Side-chain swaps in a minibinder against a Nocardiopsis DUF5753 protein

The target was a DUF5753 domain-containing protein from Nocardiopsis, possibly just one domain of it. The site included a helical face running from Asp27 to Phe43, where charged residues mingle with hydrophobic ones, and neighbouring strands and loops around Phe51 and Phe107. All structures and binding outcomes described here were computed, and none was measured.

Target sequence: MTIPGLLQTPEYARAVISGNGLVADEDELTTRVDARMFRKNVFTKSAPVTFWAVLDELALMRITPELSGQLDHLLEMGSRPNVGIQVLPIARGPHAAMNGNFVIMEFPPPDPPVVYLEAMSEEIYLEKPEEITRYQHVYDYVQAEALSVADSRQLIRDRLASL

Starting binder, 83 residues: GSPFDPRSVYRPSPEGESERYVEELAEDAKAFVRDIRRRKSLSAEVRRELIREILQTYREAVFILFGPEEAERRLREVIAELQ

The two are predicted to dock like this:
Amino acid sequence: MTIPGLLQTPEYARAVISGNGLVADEDELTTRVDARMFRKNVFTKSAPVTFWAVLDELALMRITPELSGQLDHLLEMGSRPNVGIQVLPIARGPHAAMNGNFVIMEFPPPDPPVVYLEAMSEEIYLEKPEEITRYQHVYDYVQAEALSVADSRQLIRDRLASL
Amino acid sequence: GSPFDPRSVYRPSPEGESERYVEELAEDAKAFVRDIRRRKSLSAEVRRELIREILQTYREAVFILFGPEEAERRLREVIAELQ
Repeated sequence: MTIPGLLQTPEYARAVISGNGLVADEDELTTRVDARMFRKNVFTKSAPVTFWAVLDELALMRITPELSGQLDHLLEMGSRPNVGIQVLPIARGPHAAMNGNFVIMEFPPPDPPVVYLEAMSEEIYLEKPEEITRYQHVYDYVQAEALSVADSRQLIRDRLASL
Repeated sequence: GSPFDPRSVYRPSPEGESERYVEELAEDAKAFVRDIRRRKSLSAEVRRELIREILQTYREAVFILFGPEEAERRLREVIAELQ
């Protein structure tokens, strides 16, 4: 489990990309990080988009002290009026968001939302209405089982303090 | 459709900040693509992969702000300017 790419710091992104063992060249690694930050900046600075994410607590537990800035960044992003971040605690049993985090981006009405999935080395966007509706139902269910925004923020602060 | 029609599909207007942002993004995407093309340390396959990702990011940003027709049209313009 990793932090969603749209929420990653450059240092965290570098650790994730280098950790798959397929990128040996430093220039390639740097360029791939740059591309990910290009994408992140594009989507996190668009004014009309609401960005809602539910993170698995396991992703937070994998953050080492050297990467603690990633936790600070989550707190900063979550303070923005267009960004909501919740954490699904480890103690919860099986959950509907199995195999990864997902994010829903919402447009102003009447435009339909876009569901963003992040898997391994690719980003996947769902635009078909029936797929969006299905993932919105899954998201609603997972969000109801996640900690509140306030409790999630406190959990992230507690993890940061423990490093 | 008209802004009066409650069933009309609504997109953020291309005016003001959104239009300027997307125009600047097009220039940034082209600059990044051109830079990647010149990086001799990258294999041709890696260059193609990353260029595709940058262009797809541009496409998605236009899609979010202006809808699918503008995304297709502006992406084709960017690709043509990179030839």

The starting binder laid two helices and their connecting loop across the target's helical face. Swaps always refer to binder residues, and each mutant was made from, and compared with, the current lead.

Swapping isoleucine 64 to glutamine left an about equally good binder in the prediction. Ile64, on the second helix, had rested against the target's Phe43, Met105 and Phe107, and the polar glutamine kept only Phe107. A new salt bridge from binder Glu53 to target Arg39 may have compensated. The starting design remained the current lead.

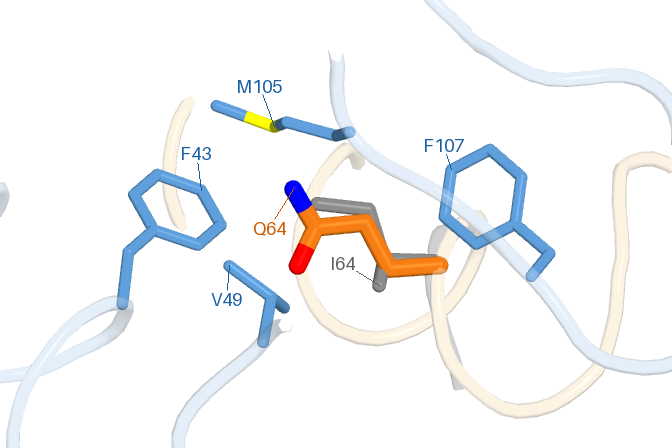
Isoleucine 64 to glutamine near target Phe43, Met105 and Phe107, with the old side chain gray, the new one orange and target residues blue. These views use one predicted model apiece and draw its polar contacts as dashes; the text counts only contacts that most of the models share.

Following serine 8 to valine, the complex showed improved predicted binding. Ser8, in the binder's short strand, had made no steady contact. The pose shifted, valine grazed the target's Phe51, Trp52, Val103 and Ile104, and binder Phe4 reached target Met98. Valine is hydrophobic and favors strands, so it plausibly helped settle this segment against the target's own strands. This mutant became the current lead.

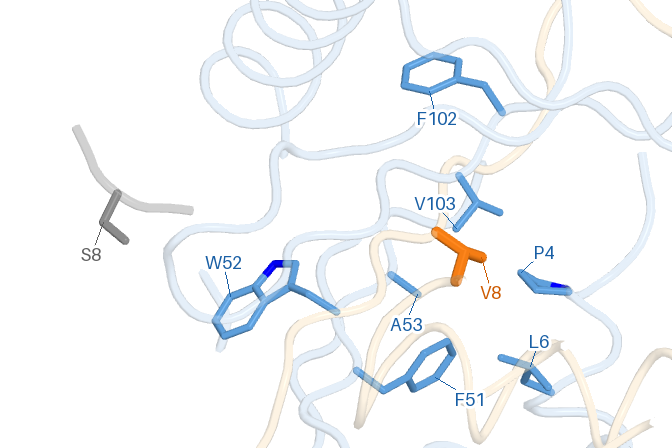
Serine 8 to valine near target Phe51, Trp52 and Val103, with the old binder laid onto the new pose.

On the next prediction, arginine 52 to methionine made binding little different. Neither side chain held a steady contact from this spot on the second helix, and contacts elsewhere were both gained and lost. The swap was not kept.

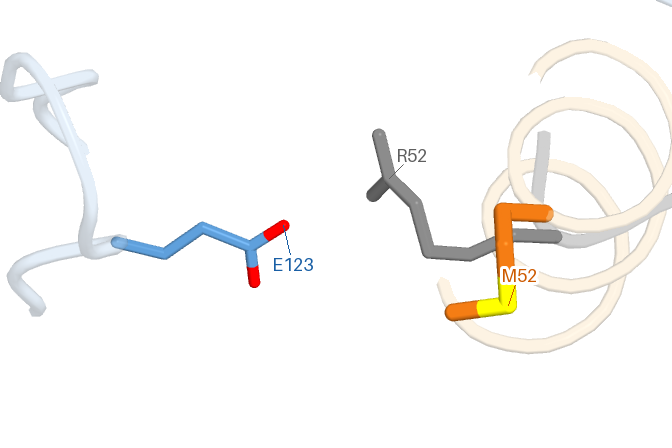
Arginine 52 to methionine, with target Glu123.

The mutant combining isoleucine 54 to valine with alanine 61 to leucine was predicted to bind less favorably than the current lead. Both sit on the second helix. The shorter Val54 kept target Phe38 but lost Ala35, while the larger Leu61 met Val42 instead of Phe43. Binder Glu60 and Ile64 also lost Phe43, suggesting a disturbed fit around that ring, though neither swap could be blamed alone. Both were dropped.

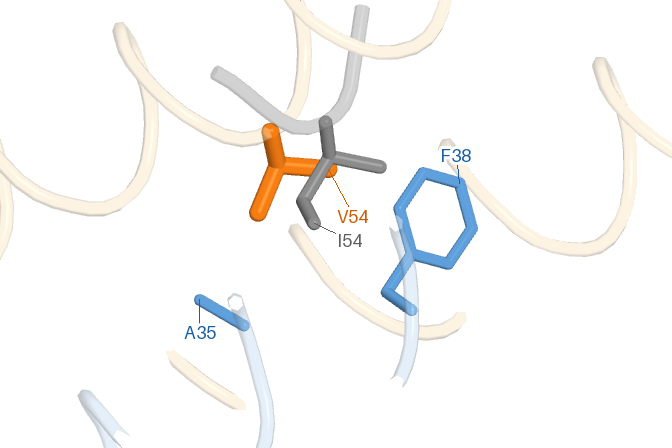
Isoleucine 54 to valine, with target Ala35 and Phe38.

Isoleucine 36 to phenylalanine together with arginine 39 to threonine left a far weaker predicted binder. At the end of the first helix, Phe36 made fuller contact with target Thr31 than isoleucine had, and added Ala35. In the following loop, Thr39 lost arginine's hydrogen bond to target Thr31 and its salt bridge to Asp34. Crowding by the ring, loss of the long cation, or both could have been responsible. The pair was discarded.

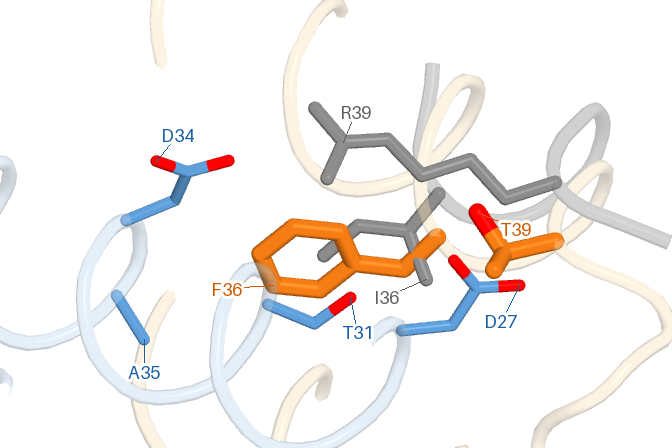
Arginine 39 to threonine and isoleucine 36 to phenylalanine, with target Asp27, Thr31, Asp34 and Ala35.

Following proline 6 to serine and phenylalanine 63 to arginine, the modelled complex showed improved binding. Pro6, in the strand, had only brushed target Pro4, whereas Ser6 lay against Phe51 and formed backbone hydrogen bonds with Phe102 and Ile104. Proline lacks an amide hydrogen, so replacing it probably eased strand pairing. On the second helix, Arg63 gave up target Val114, kept Phe107 and gained a salt bridge to Asp111. Either swap could have supplied the gain, and both passed into the current lead.

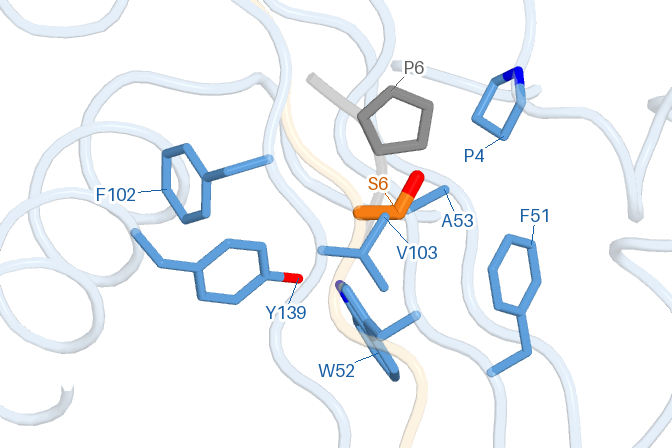
Proline 6 to serine near target Pro4, Phe51 and Phe102, with the old binder laid onto the new pose.

Serine 13 to tryptophan with isoleucine 36 to asparagine was predicted to make binding much weaker. Trp13 reached the target's Ser46 and Pro48 from a loop position that had held no steady contact. Asn36 only skimmed target Thr31, where isoleucine had sat firmly, and binder Phe32 lost target Phe38. Two severe losses now involved position 36, hinting that isoleucine fitted particularly well, although it was never changed alone. Neither swap was kept.

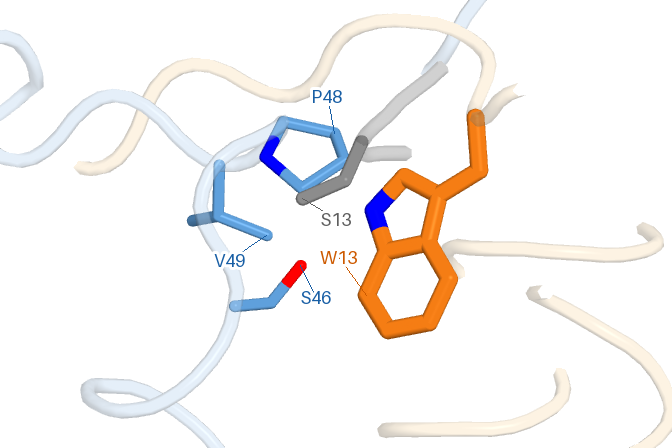
Serine 13 to tryptophan, with target Ser46, Pro48 and Val49.

The mutant carrying phenylalanine 4 to asparagine and leucine 50 to asparagine was computed to bind less favorably than the current lead. In the N-terminal loop, position 4 lost its contact with target Asp56 and its backbone hydrogen bond to Asn101. On the second helix, Asn50 retained target Thr31 but lost Arg32. Both swaps replaced hydrophobic surface with a small amide, a likely cost, and both were dropped.

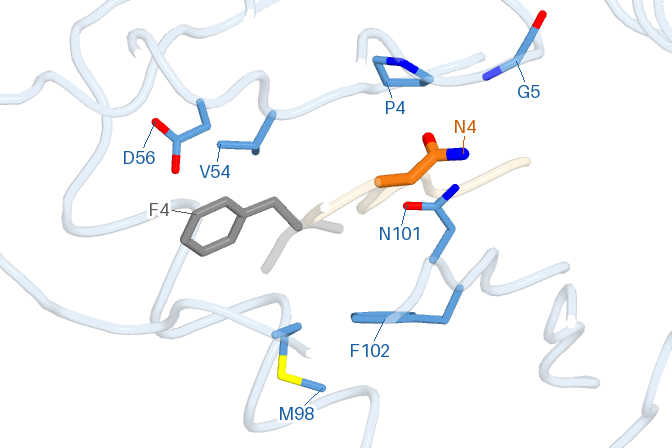
Phenylalanine 4 to asparagine, with target Asp56, Met98 and Asn101.

Serine 2 to glycine plus tyrosine 10 to leucine left a binder of about equal predicted strength. Gly2 traded contact with target Met1 for a backbone hydrogen bond to Asn99. Tyr10, just beyond the strand, had touched the target's Phe43, Val49, Met105 and Phe107. Leucine kept Met105 and the backbone bond to Glu106, found Leu6, Phe51 and Val103, and added a backbone bond to Ile104. One hydrophobic fit apparently replaced another, and the current lead stood.

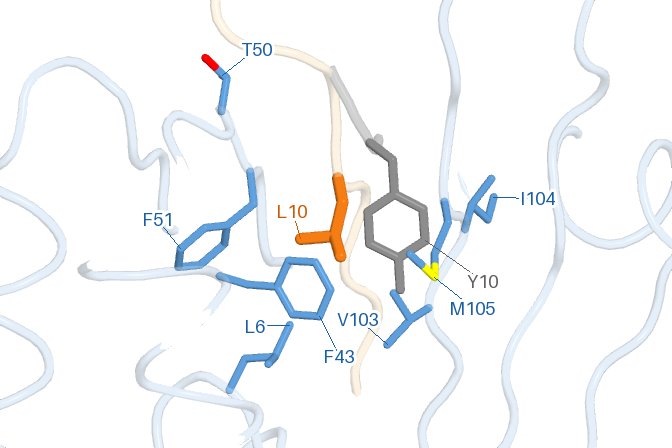
Tyrosine 10 to leucine near target Leu6, Phe51, Val103 and Met105, with the old binder laid onto the new pose.

Following serine 41 to asparagine, predicted binding was essentially unchanged. From the loop between the helices, both residues hydrogen-bonded to target Asp27, so either small polar donor seemed adequate. Serine stayed.

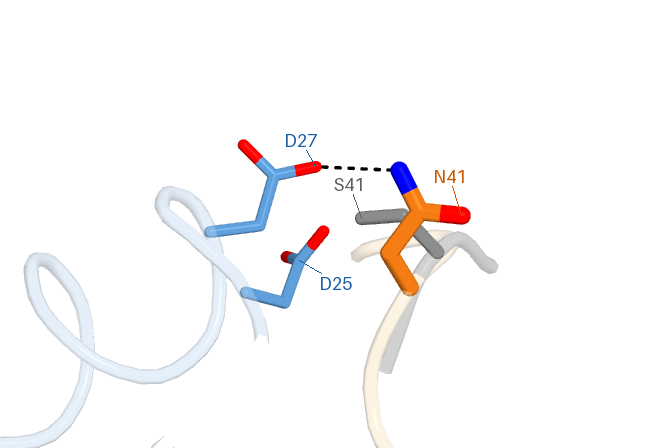
Serine 41 to asparagine, with target Asp25 and Asp27.

Aspartate 28 to isoleucine made no real difference to modelled binding. On the first helix, isoleucine sat against target Phe38, which aspartate had scarcely reached. That was a better chemical match, but binder Arg39 lost its salt bridge to target Asp34, perhaps offsetting it. The swap was not adopted.

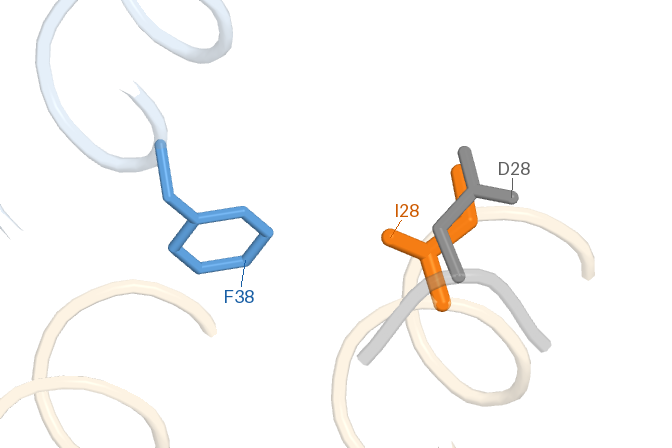
Aspartate 28 to isoleucine, with target Phe38.

The mutant with phenylalanine 32 to tryptophan and leucine 50 to alanine was predicted to bind less favorably than the current lead. On the first helix, the bulkier Trp32 kept target Asp34 and Phe38 but lost Ala35. Ala50 made only glancing contact with target Thr31 and Ala35, where leucine had covered Thr31 and Arg32. Both mutants that shortened Leu50 had fared worse, suggesting its reach mattered, though each carried another swap. The pair was dropped.

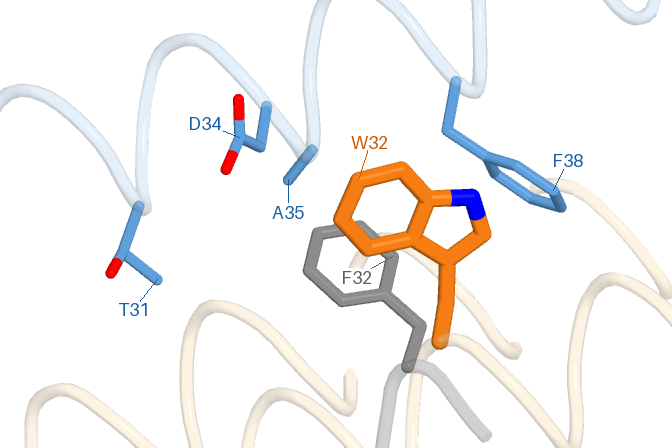
Phenylalanine 32 to tryptophan, with target Thr31, Asp34, Ala35 and Phe38.

Arginine 39 to lysine left the binder about as good, by prediction. Lysine lost the hydrogen bond to target Thr31 and the salt bridge to Asp34, so those bonds appeared dispensable. Their loss alone was therefore unlikely to explain the earlier threonine mutant, although length or positive charge might still have counted. Arginine was retained.

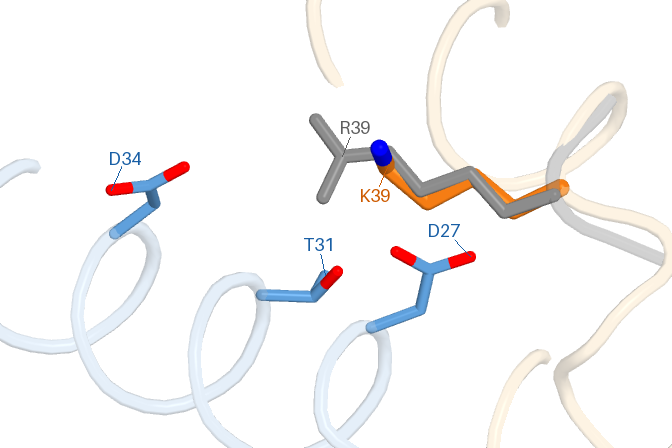
Arginine 39 to lysine, with target Asp27, Thr31 and Asp34.

Following phenylalanine 4 to lysine and glutamate 53 to isoleucine, computed binding was about the same. Lys4 touched target Met1 in place of Asp56 and Asn101, while position 53, on the second helix, exchanged a faint contact with target Ala35 for one with Glu123. Phe4 thus looked replaceable, casting more suspicion on position 50 in the double asparagine mutant. Neither swap was carried forward.

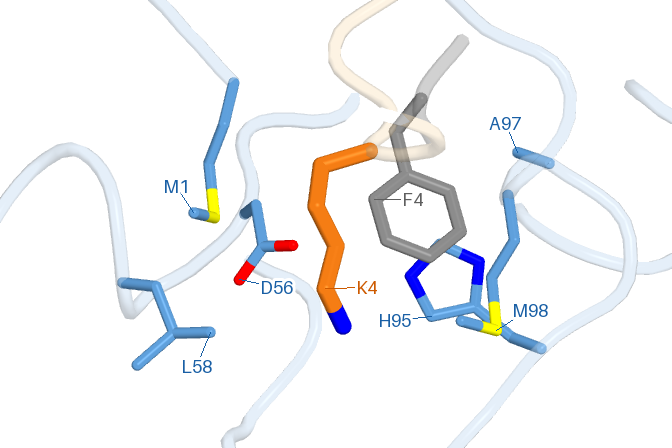
Phenylalanine 4 to lysine near target Met1, Asp56 and Met98, with the old binder laid onto the new pose.

Arginine 7 to glutamate with phenylalanine 32 to tryptophan made predicted binding far weaker. From the strand, Arg7 had formed salt bridges with the target's Glu106 and Asp140, leaned on Tyr139 and made a backbone hydrogen bond with Trp52. Glutamate held none of these, the pose shifted, and binder Ser6 lost its backbone bond to target Ile104. Trp32 again lost target Ala35. Repulsion between Glu7 and the target's acids was the likeliest cause, though tryptophan may have contributed. Both were discarded.

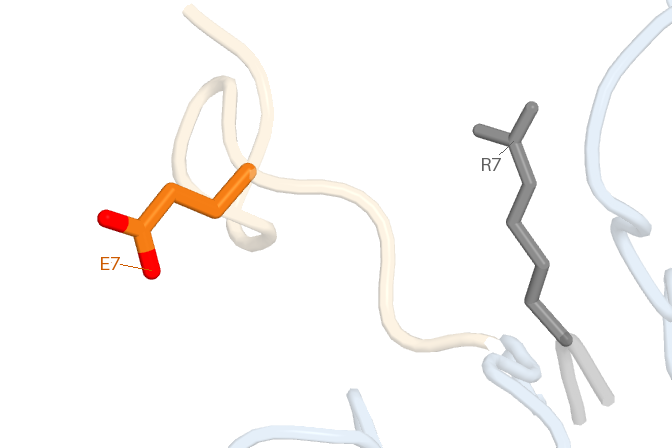
Arginine 7 to glutamate, with the old binder laid onto the new pose and no target residue close enough to draw.

The tyrosine 10 to tryptophan mutant was modelled to bind about as favorably as the current lead. Tryptophan kept target Phe107 and added Pro108, but lost Phe43, Val49, Met105 and the backbone bond to Glu106. The contacts did not explain why that cost so little. Tyrosine stayed.

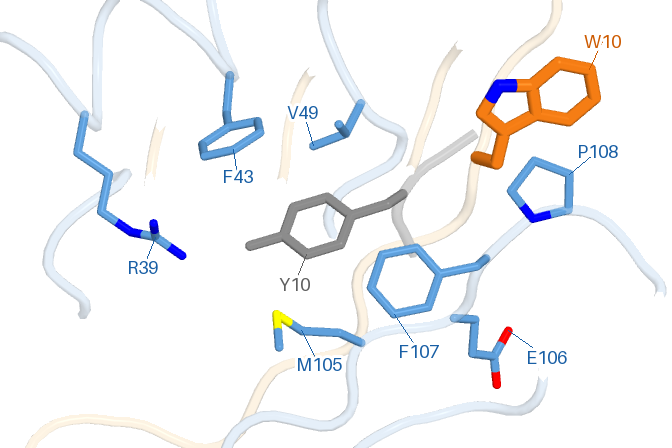
Tyrosine 10 to tryptophan, with target Phe43, Met105, Phe107 and Pro108.

The best design overall carried serine 8 to valine, proline 6 to serine and phenylalanine 63 to arginine. It was predicted to bind better than the start, with a confidently modelled interface.

Final sequence: GSPFDSRVVYRPSPEGESERYVEELAEDAKAFVRDIRRRKSLSAEVRRELIREILQTYREAVRILFGPEEAERRLREVIAELQ

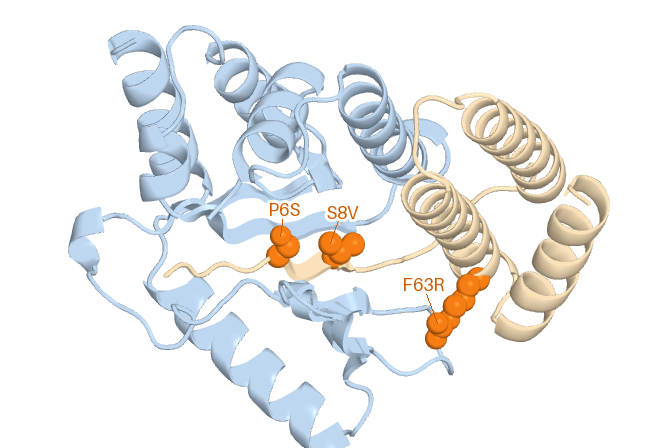
The final complex, with the target pale blue, the binder pale orange and side chains that differ from the start as orange spheres.

For this target, the predictions favored a binder strand whose backbone paired with the target's strands around Trp52 and Ile104. That meant hydrophobic valine at binder position 8, the only gain traced to a single swap, probably no proline at 6, and arginine at 7 facing target Glu106 and Asp140. Position 10 accepted several sizeable hydrophobic side chains, and arginine at 63 suited target Phe107 and Asp111.

Along the target's helical face, the predictions favored keeping binder Phe32, Ile36, Leu50 and Ile54 against the stretch from Thr31 to Phe38, with a long cation at 39 and a small hydrogen-bond donor at 41. They argued against an acid at 7, shorter side chains at 50 or 54, extra bulk at 32 or 61, and a ring or amide at 36, though all these warnings came from paired swaps.